Engineer: What surface does this antibody Fv cover on its target, a YhcH/YjgK/YiaL family protein from Muribaculaceae?

Target: MIIGKLSDTQSVERLHPLFRDAFEWLRANAATAHVAGISPVVLKEGKLWANVETPQMKAREEQVLEVHRKYIDIHVPVDKVEVMGYLPTSSLKQVREAYDANRDIAFYTDAPMAYVTIQPGEFAIVTPEDAHAPIIGEGEVKKICVKVECGY

Starting VH and VL: VH: EVQLVESGGGLVQPGGSLRLSCAASGFELLLYAMHWVRQAPGKGLEWVASIFQLPGSKSYADSVKGRFTISADTSKNTAYLQMNSLRAEDTAVYYCARDHAFSRYTWFEVRFDYWGQGTLVTVSS VL: DIQMTQSPSSLSASVGDRVTITCRASQSVSGIGVAWYQQKPGKAPKLLIYSTSKLASGVPSRFSGSRSGTDFTLTISSLQPEDFATYYCQQYYFGSGVTFGQGTKVELK

This is the structural model for those sequences.
């Protein structure tokens, strides 16, 4: 898991060929993306897209860990703080929902080992090795999640 | 206005082939999962196939695996069902259906918020 | 795979009656949402309920959905003339395909 600021991504952009495109789009668009009401925003078909949503947040005890196999996530809260739980995927033991290849997701009831706070203007990158419990907090949050194809 | 229009149904002999089309308007096909559901005369609904454009996967009912292929052409905003090695039990009205808008937080569900009018496929000697 | 067993297969009712249709999942799974559809003869199905209990857009409040364990219920609190139709439950089994119940025909008594 990597946490940082959208304004300071030079080192992170070297970690994946598509991260420069992702962070350029986020810097240009994250503050205003919800006004257009378009989701997802496809940047490269099958490789790079942004989910632009306003989910109802969940209490810490309600939220479960999720894991992906095909895509990396870049999580960006826009209008308020998001709390995210973390556990290494290799530590998962308690399956809630088996992996769904159609949606690239599985769910687990294991307890996170840590919780992080992500502010507007910040990001969290999670890979298939990072189980995460997103959208912990109260009320609705304007949020962007960029999906980046694995395999480089 | 969201619309789905199926075409390509008809009479075909056993072992034959048909290609069904589902022309979509009022939304971008790439942004939604698309499904085929069939209904034999006087029978209930049976799911046939799905295409999930993001992350780009396909799934099929066991009854049609290896014989049917779902696809989409996003430049034509059209989904397809290629049906090969047709059998009498494939006789049905075939509907295309749109899944709801993508949401990371309701991904456990498939719900068909828009349906086409259906196209009849008859497999008979 | 999850089988959805719907009951009854048909029922007769009068306008104003309370109608209850049940769908039983073959196994207990956490997080399954059930959708309910209405279908009239010669027409495509129409979404009524999603996520077990949420009304689809434009659906009257006389329709409701609930869950108890592996049993999912569609209720029509006061049957109207336009409610005579066939009703289907539907679920998506995570990592598998879509499953419908066999249908329940609601007929005028």
């Amino acid at each position: 898991m990597i946490i940082g600021k959208l304004s300071d991504t030079q080192s992170v952009e070297r970690l994946h060929p598509l991260f420069r495109d992702a962070f350029e789009w986020l810097r240009a668009n994250a503050a205003t993306a919800h006004v257009a009401g378009i989701s997802p925003v496809v940047l490269k078909e099958g490789k790079l897209w942004a989910n632009v949503e306003t989910p109802q947040m969940k209490a810490r005890e309600e939220q479960v860990l999720e894991v992906h196999r095909k895509y990396i996530d870049i999580h960006v809260p826009v209008d308020k703080v998001e709390v995210m739980g973390y556990l290494p995927t290799s530590s998962l033991k308690q399956v809630r929902e088996a992996y769904d290849a159609n949606r690239d997701i599985a769910f687990y009831t294991d307890a996170p080992m840590a919780y992080v706070t992500i502010q507007p203007g910040e990001f969290a990158i999670v890979t298939p090795e990072d189980a995460h419990a997103p959208i912990i907090g109260e009320g609705e949050v304007k949020k962007i999640c960029v999906k980046v194809e694995c395999g480089y | 206005e969201v619309q789905l229009v199926e075409s390509g149904g008809g009479l075909v002999q056993p072992g034959g082939s048909l290609r069904l089309s589902c022309a979509a308007s009022g939304f971008e096909l790439l942004l939604y999962a698309m499904h085929w559901v069939r209904q034999a005369p006087g029978k209930g609904l049976e799911w046939v196939a799905s295409i999930f454009q993001l992350p780009g996967s396909k799934s099929y009912a066991d009854s049609v695996k290896g014989r049917f292929t779902i696809s989409a052409d996003t430049s034509k905003n059209t989904a397809y069902l290629q049906m090969n090695s047709l059998r009498a039990e494939d006789t049905a009205v075939y509907y295309c259906a749109r899944d709801h808008a993508f949401s990371r937080y309701t991904w456990f569900e498939v719900r068909f918020d828009y349906w086409g009018q259906g196209t009849l496929v008859t497999v008979s000697s | 795979d999850i089988q959805m067993t719907q009951s009854p297969s048909s029922l007769s009712a009068s306008v104003g009656d309370r109608v209850t249709i049940t769908c039983r999942a073959s196994q207990s799974v956490s997080g399954i949402g059930v959708a309910w559809y209405q279908q009239k003869p010669g027409k495509a199905p129409k979404l009524l309920i999603y996520s077990t209990s949420k009304l689809a857009s434009g659906v009257p409040s006389r329709f409701s959905g609930s869950r108890s364990g592996t049993d999912f219920t569609l209720t029509i609190s006061s049957l109207q003339p336009e409610d005579f139709a066939t009703y289907y439950c539907q679920q998506y089994y995570f990592g598998s395909g879509v499953t419908f119940g066999q249908g329940t025909k609601v007929e005028l008594k």

Analyst: It covers a patch of strands and neighbouring loops, including those around Pro40 and Arg103. Numbering runs sequentially along each chain; binder residues carry VH or VL, and unlabelled residues are the target's. All structures, and all verdicts on binding, are computed rather than measured. Each trial builds on the incumbent, the best design so far.

Engineer: The first trial combines VH P55G and F102Y. The proline's backbone hydrogen-bonds to Tyr71 and it packs against Asn102 through Asp104; the phenylalanine rests on Pro40. Before I order this, does it hurt binding?

Analyst: No, it is predicted to help, and both substitutions stay. Both new residues make only light contacts, but the VH Gly56 backbone gains a hydrogen bond to Lys70. Glycine may let CDR-H2 settle differently, though neither substitution is isolated.

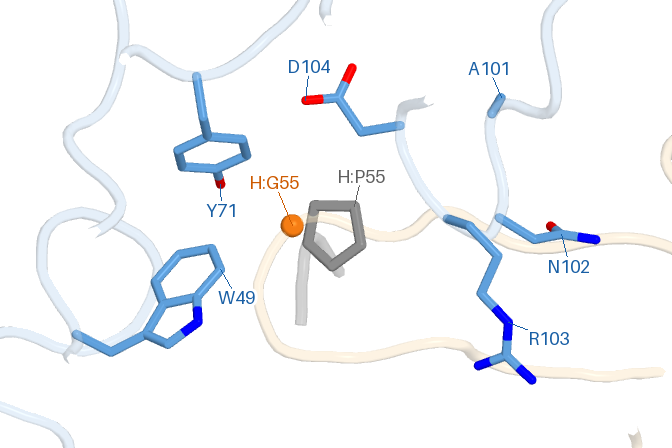
VH P55G near Tyr71 and Asn102, with the old side chain gray, the new orange and target residues blue. In every panel, a dashed line is a polar contact in that particular model; the discussion ignores those that don't recur across predictions.

Engineer: VH Arg104 forms salt bridges with Glu66 and Asp73 and lies near Lys147. After R104Q, how well does the binder bind?

Analyst: Much better, by prediction, so it is kept. Glutamine hydrogen-bonds to Asn51 while preserving the Cys145 packing and a backbone bond to Glu53. Probably a neutral side chain avoids repulsion from Lys147, and the salt bridges barely repaid the cost of stripping water from the charges.

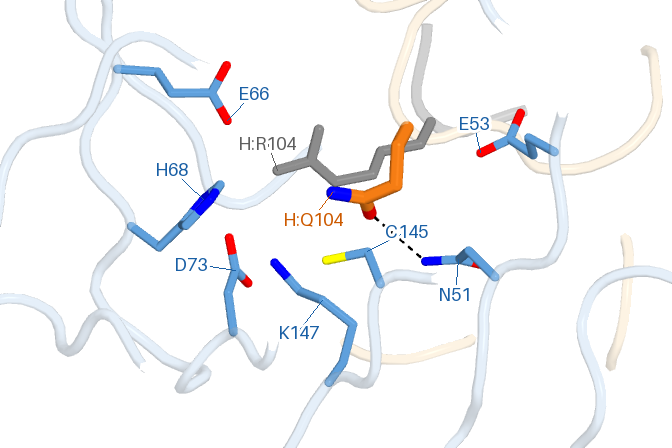
VH R104Q among Asn51, Glu66, Asp73 and Lys147.

Engineer: VH Phe52 packs against Asn102 and Arg103. Following F52N, how does the binder compare with the incumbent?

Analyst: It is predicted to bind much worse. Asparagine finds no stable contact, the pose shifts, and VH Leu54 leaves Pro40. The ring seems to brace this design.

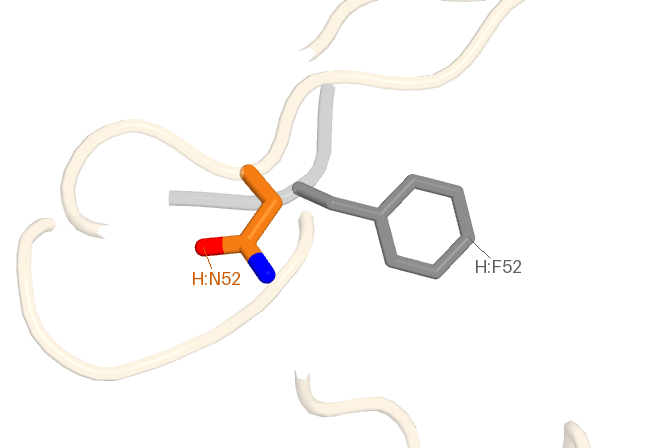
VH F52N, with the old binder laid onto the new pose.

Engineer: VH Asp99 forms a salt bridge with Arg103, and VH Trp107 lies against Arg103, Ile105 and Phe107. Do D99E and W107P give better affinity?

Analyst: Yes, modelled affinity improves, and both carry forward. Glutamate keeps the bridge; proline keeps the packing and adds a backbone hydrogen bond to Arg103. VL Tyr92 and VL Phe94 now reach Arg103, while VH Phe52 lets go. Together, a longer acid and a stiffer loop may enclose the arginine better.

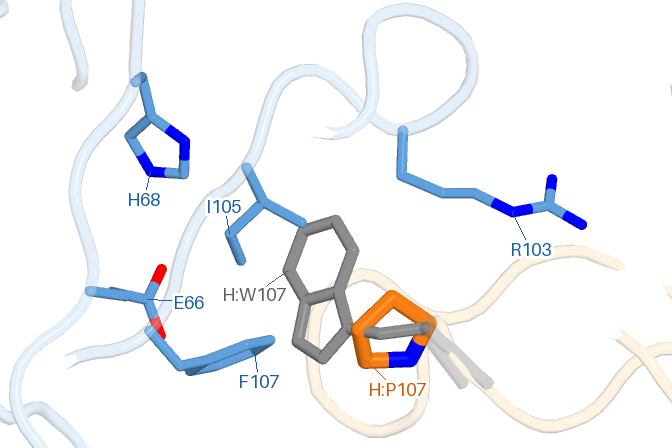
VH W107P beside Arg103, Ile105 and Phe107.

Engineer: Neither VH Phe52 nor VH Arg111 has a stable target contact now. Is F52N with R111W an improvement or a regression?

Analyst: Neither; it is predicted to be on par, and the incumbent stays. Asparagine hydrogen-bonds to the Asn102 backbone, and tryptophan makes no lasting contact. The phenylalanine seems dispensable once it has left the interface.

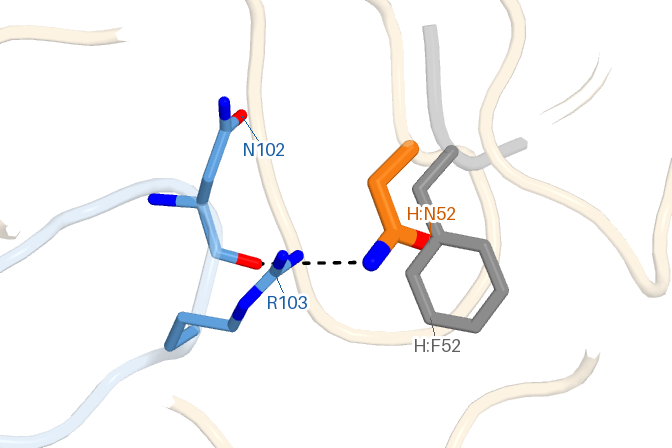
VH F52N near Asn102 and Arg103.

Engineer: VH Ser57 sits against Asn102, and VL Ser30 grazes Arg96 and Glu97. Would ordering VH S57R with VL S30R hurt binding?

Analyst: Yes, predicted binding suffers. VH Arg57 bonds to the Ala101 backbone and lies along that loop, but VL Arg30 only brushes Arg96, and VL Tyr92 loses Arg103. Adding positive charges near target arginines may be the cost.

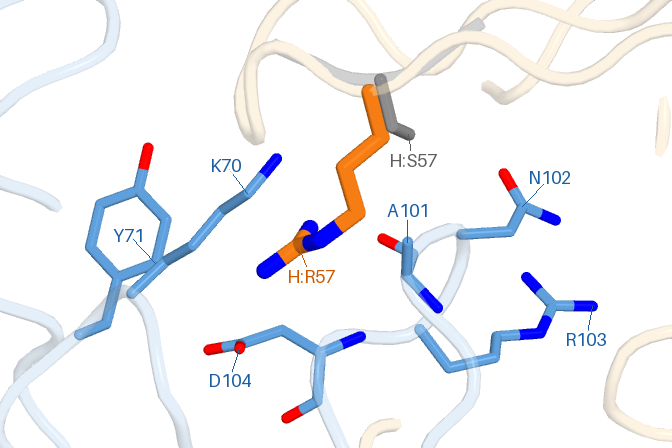
VH S57R beside Ala101, Asn102 and Arg103.

Engineer: VH Gly55 skims Tyr71, VH Ser59 hydrogen-bonds to Asn102, VH Glu99 pairs with Arg103, and VH Tyr105 covers Glu53, Pro55, Ile135 and Lys143. How is binding after G55Y, S59Y, E99D and Y105I?

Analyst: Probably far weaker. The Fv adopts a different pose, with VH Tyr55 on Pro55 and Ile135, VH Ile105 just brushing Arg103, and the other two making no stable contact. Several anchors vanish together, so blame cannot be assigned.

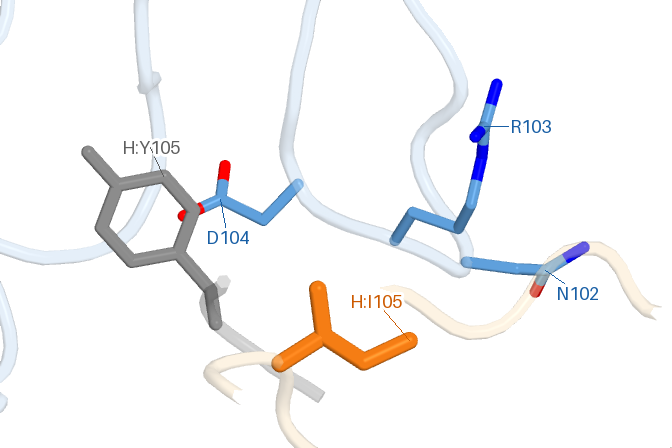
VH Y105I near Asn102, Arg103 and Asp104, with the old binder laid onto the new pose.

Engineer: VH Leu31 rests on Pro40, and VH Glu99 has its salt bridge. Following L31V and E99Q, how does the binder compare?

Analyst: It is expected to bind worse than the incumbent. Valine still reaches Pro40, but glutamine does not hold Arg103, and VH Pro107 loses that residue too. The missing negative charge is the likelier cause.

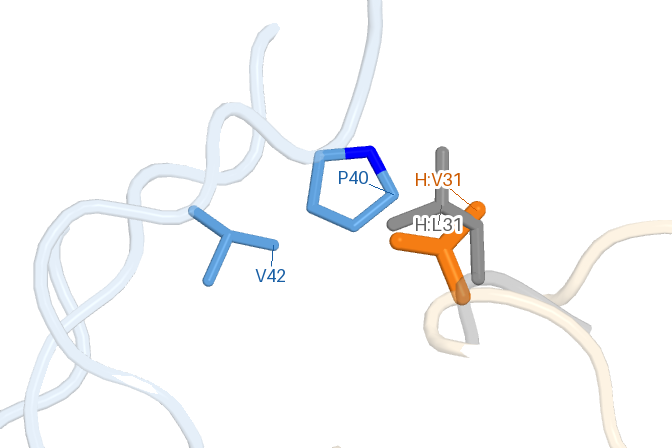
VH L31V near Pro40 and Val42.

Engineer: VH Ser59 bonds to Asn102, and VH Phe108 packs against Glu97 and Phe107. Do S59N and F108R give better affinity?

Analyst: No, computed affinity is far poorer. Asparagine keeps the hydrogen bond and arginine pairs with Asp100, but VL Tyr92 and VL Phe94 lose Arg103, and VL Gly95 loses its bond to Asp100. The arginine may disrupt the light chain's grip.

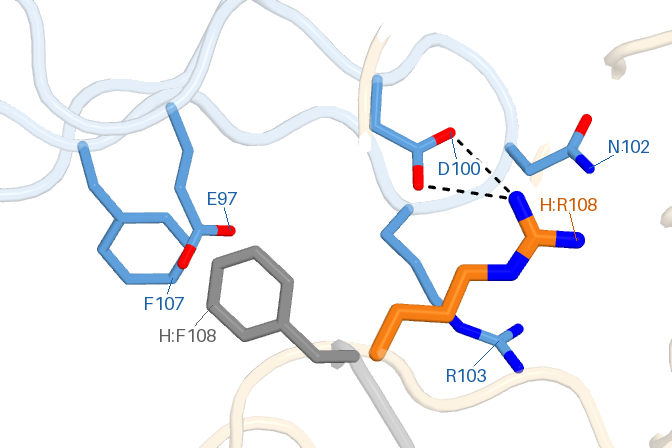
VH F108R among Glu97, Asp100, Arg103 and Phe107.

Engineer: VL Tyr92 hydrogen-bonds to Asp100 and leans on Arg103. Is VL Y92G, plus VH S59T at the Asn102 contact, an improvement or a regression?

Analyst: A large predicted regression. No reliable pose emerges, so there are no new contacts to interpret. Losing both the tyrosine's ring and its hydroxyl is a plausible cause, but threonine may contribute.

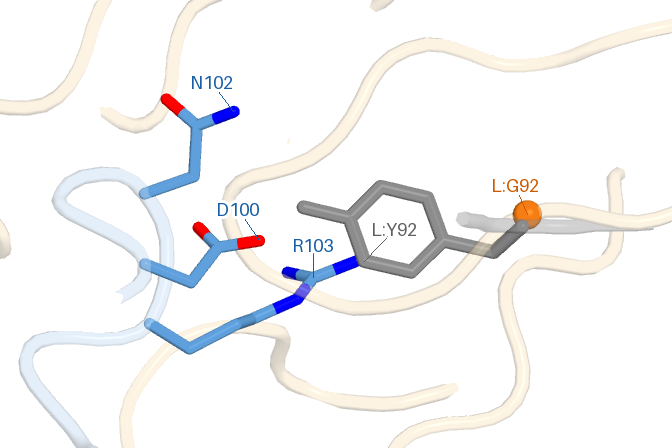
VL Y92G near Asp100 and Arg103, with the variant laid onto the earlier pose.

Engineer: VH Val110 only grazes Arg103, while VH Ser59 holds Asn102. Before S59H and V110D go on the order sheet, do they hurt binding?

Analyst: Yes, badly, in the prediction. Aspartate forms a salt bridge with Arg103, but VH Pro107 and VL Tyr92 lose that residue, and histidine gives up the Asn102 bond. The new bridge may displace better contacts.

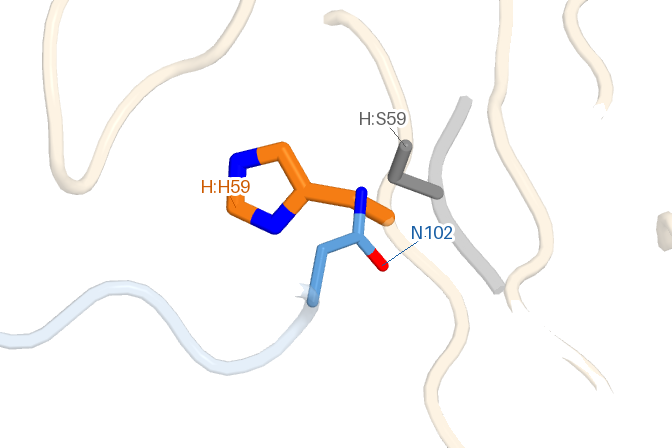
VH S59H beside Asn102.

Engineer: VH Leu54 packs on Pro40, Val42 and Trp49; VH Tyr102 brushes Glu53 and Arg103; VH Tyr105 covers Pro55 and Ile135; VH Pro107 holds Arg103. How is binding after L54F, Y102M, Y105H and P107A?

Analyst: Probably much worse. The pose shifts: phenylalanine slides toward Glu45, methionine meets Arg103 and Ile105, histidine bonds to Glu53, and alanine scarcely makes contact. VH Gln104 loses its bonds to Asn51 and Glu53, which the new contacts apparently cannot replace.

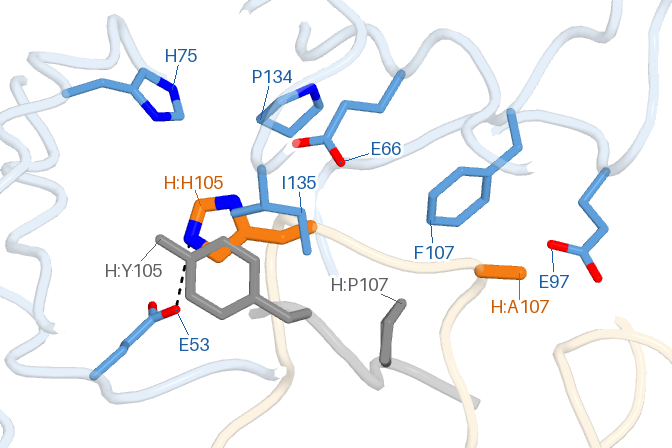
VH Y105H and P107A near Glu53, Phe107 and Ile135.

Engineer: VH Phe52 and VH Glu109 lack stable contacts, VL Ser30 grazes Arg96 and Glu97, and VL Phe94 spans Glu97, Asp100, Arg103, Ile105 and Phe107. Following VH F52N and E109D with VL S30G and F94L, how does the binder compare?

Analyst: It is predicted to bind better, and all four stay. Leucine keeps only Glu97, and the other three contribute little contact. VH Phe108, however, spreads onto Asp100, Arg103 and Ile105. The smaller leucine may make room for it, although no variant isolates that.

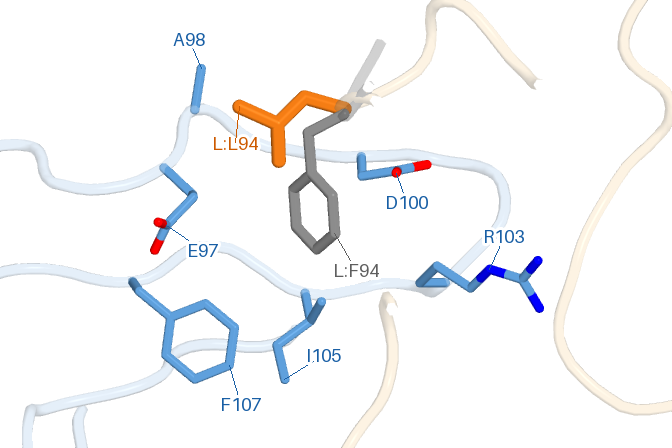
VL F94L near Glu97, Arg103, Ile105 and Phe107.

Engineer: VH Phe108 now fills that patch, and VL Ile32 has no stable target contact. Do VH F108R and VL I32S give better affinity?

Analyst: No, predicted affinity falls sharply. Arginine pairs with Asp100 and bonds to Asn102, but puts its charge beside Arg103; serine remains uninvolved. VH Ser59 and VH Pro107 lose their hydrogen bonds. Repulsion and lost aromatic packing probably outweigh the bridge.

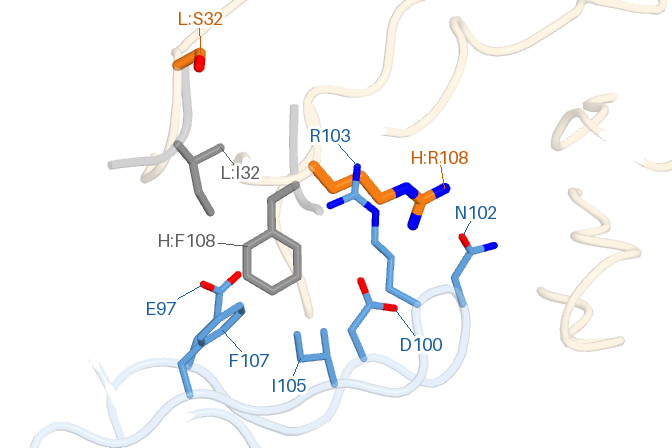
VH F108R and VL I32S, with Asp100, Asn102 and Arg103.

Engineer: VH Lys58 lightly touches Asn102. Is K58T, with F108R replacing that same ring, an improvement or a regression?

Analyst: A large modelled regression. Threonine makes no stable contact. Arginine again pairs with Asp100, while VH Glu99 and VH Pro107 lose their bonds to Arg103. Its poor showing with three different partners suggests arginine is the problem.

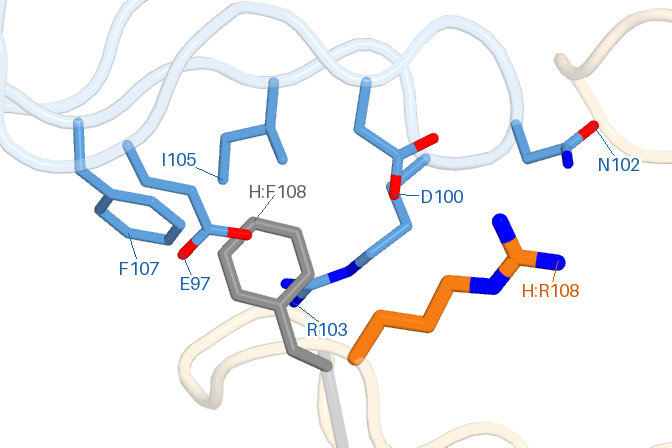
VH F108R near Asp100, Arg103 and Ile105.

Engineer: Which design is best overall?

Analyst: The one carrying VH F52N, P55G, D99E, F102Y, R104Q, W107P and E109D, with VL S30G and F94L. It is predicted to bind far better than the start, with a confidently modelled interface.

Final sequences: VH: EVQLVESGGGLVQPGGSLRLSCAASGFELLLYAMHWVRQAPGKGLEWVASINQLGGSKSYADSVKGRFTISADTSKNTAYLQMNSLRAEDTAVYYCAREHAYSQYTPFDVRFDYWGQGTLVTVSS VL: DIQMTQSPSSLSASVGDRVTITCRASQSVGGIGVAWYQQKPGKAPKLLIYSTSKLASGVPSRFSGSRSGTDFTLTISSLQPEDFATYYCQQYYLGSGVTFGQGTKVELK

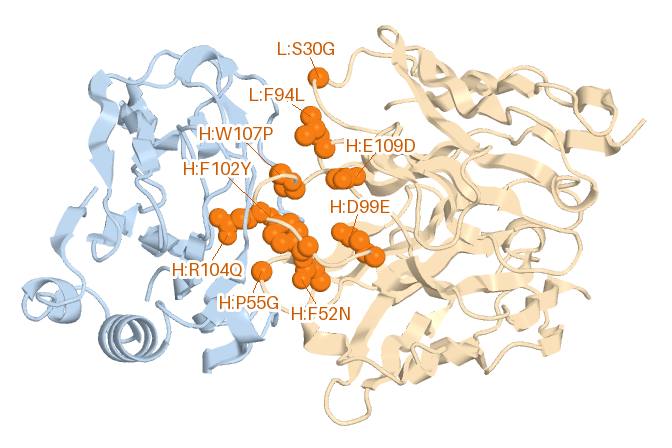
The final complex, target pale blue and binder pale orange, with changed side chains as orange spheres.

Engineer: What does this target want from a binder?

Analyst: The predictions favor surrounding Arg103 with an acid at VH 99, the backbone of VH Pro107, and aromatic rings at VH 108 and VL 92. Small serines at VH 57 and 59 hydrogen-bond to Asn102. On the strands, they favor neutral glutamine at VH 104 for Asn51, the clearest single gain, with VH Tyr105 over Glu53, Pro55 and Ile135. Leucines at VH 30, 31 and 54 cover Pro40, Val42 and Trp49.

They disfavor arginine at VH 104 or 108, and extra salt bridges that cost existing contacts. Every replacement of VH Ser59 fares badly, though always alongside other substitutions. The ring at VH 52 seems worth keeping only while it packs against the target.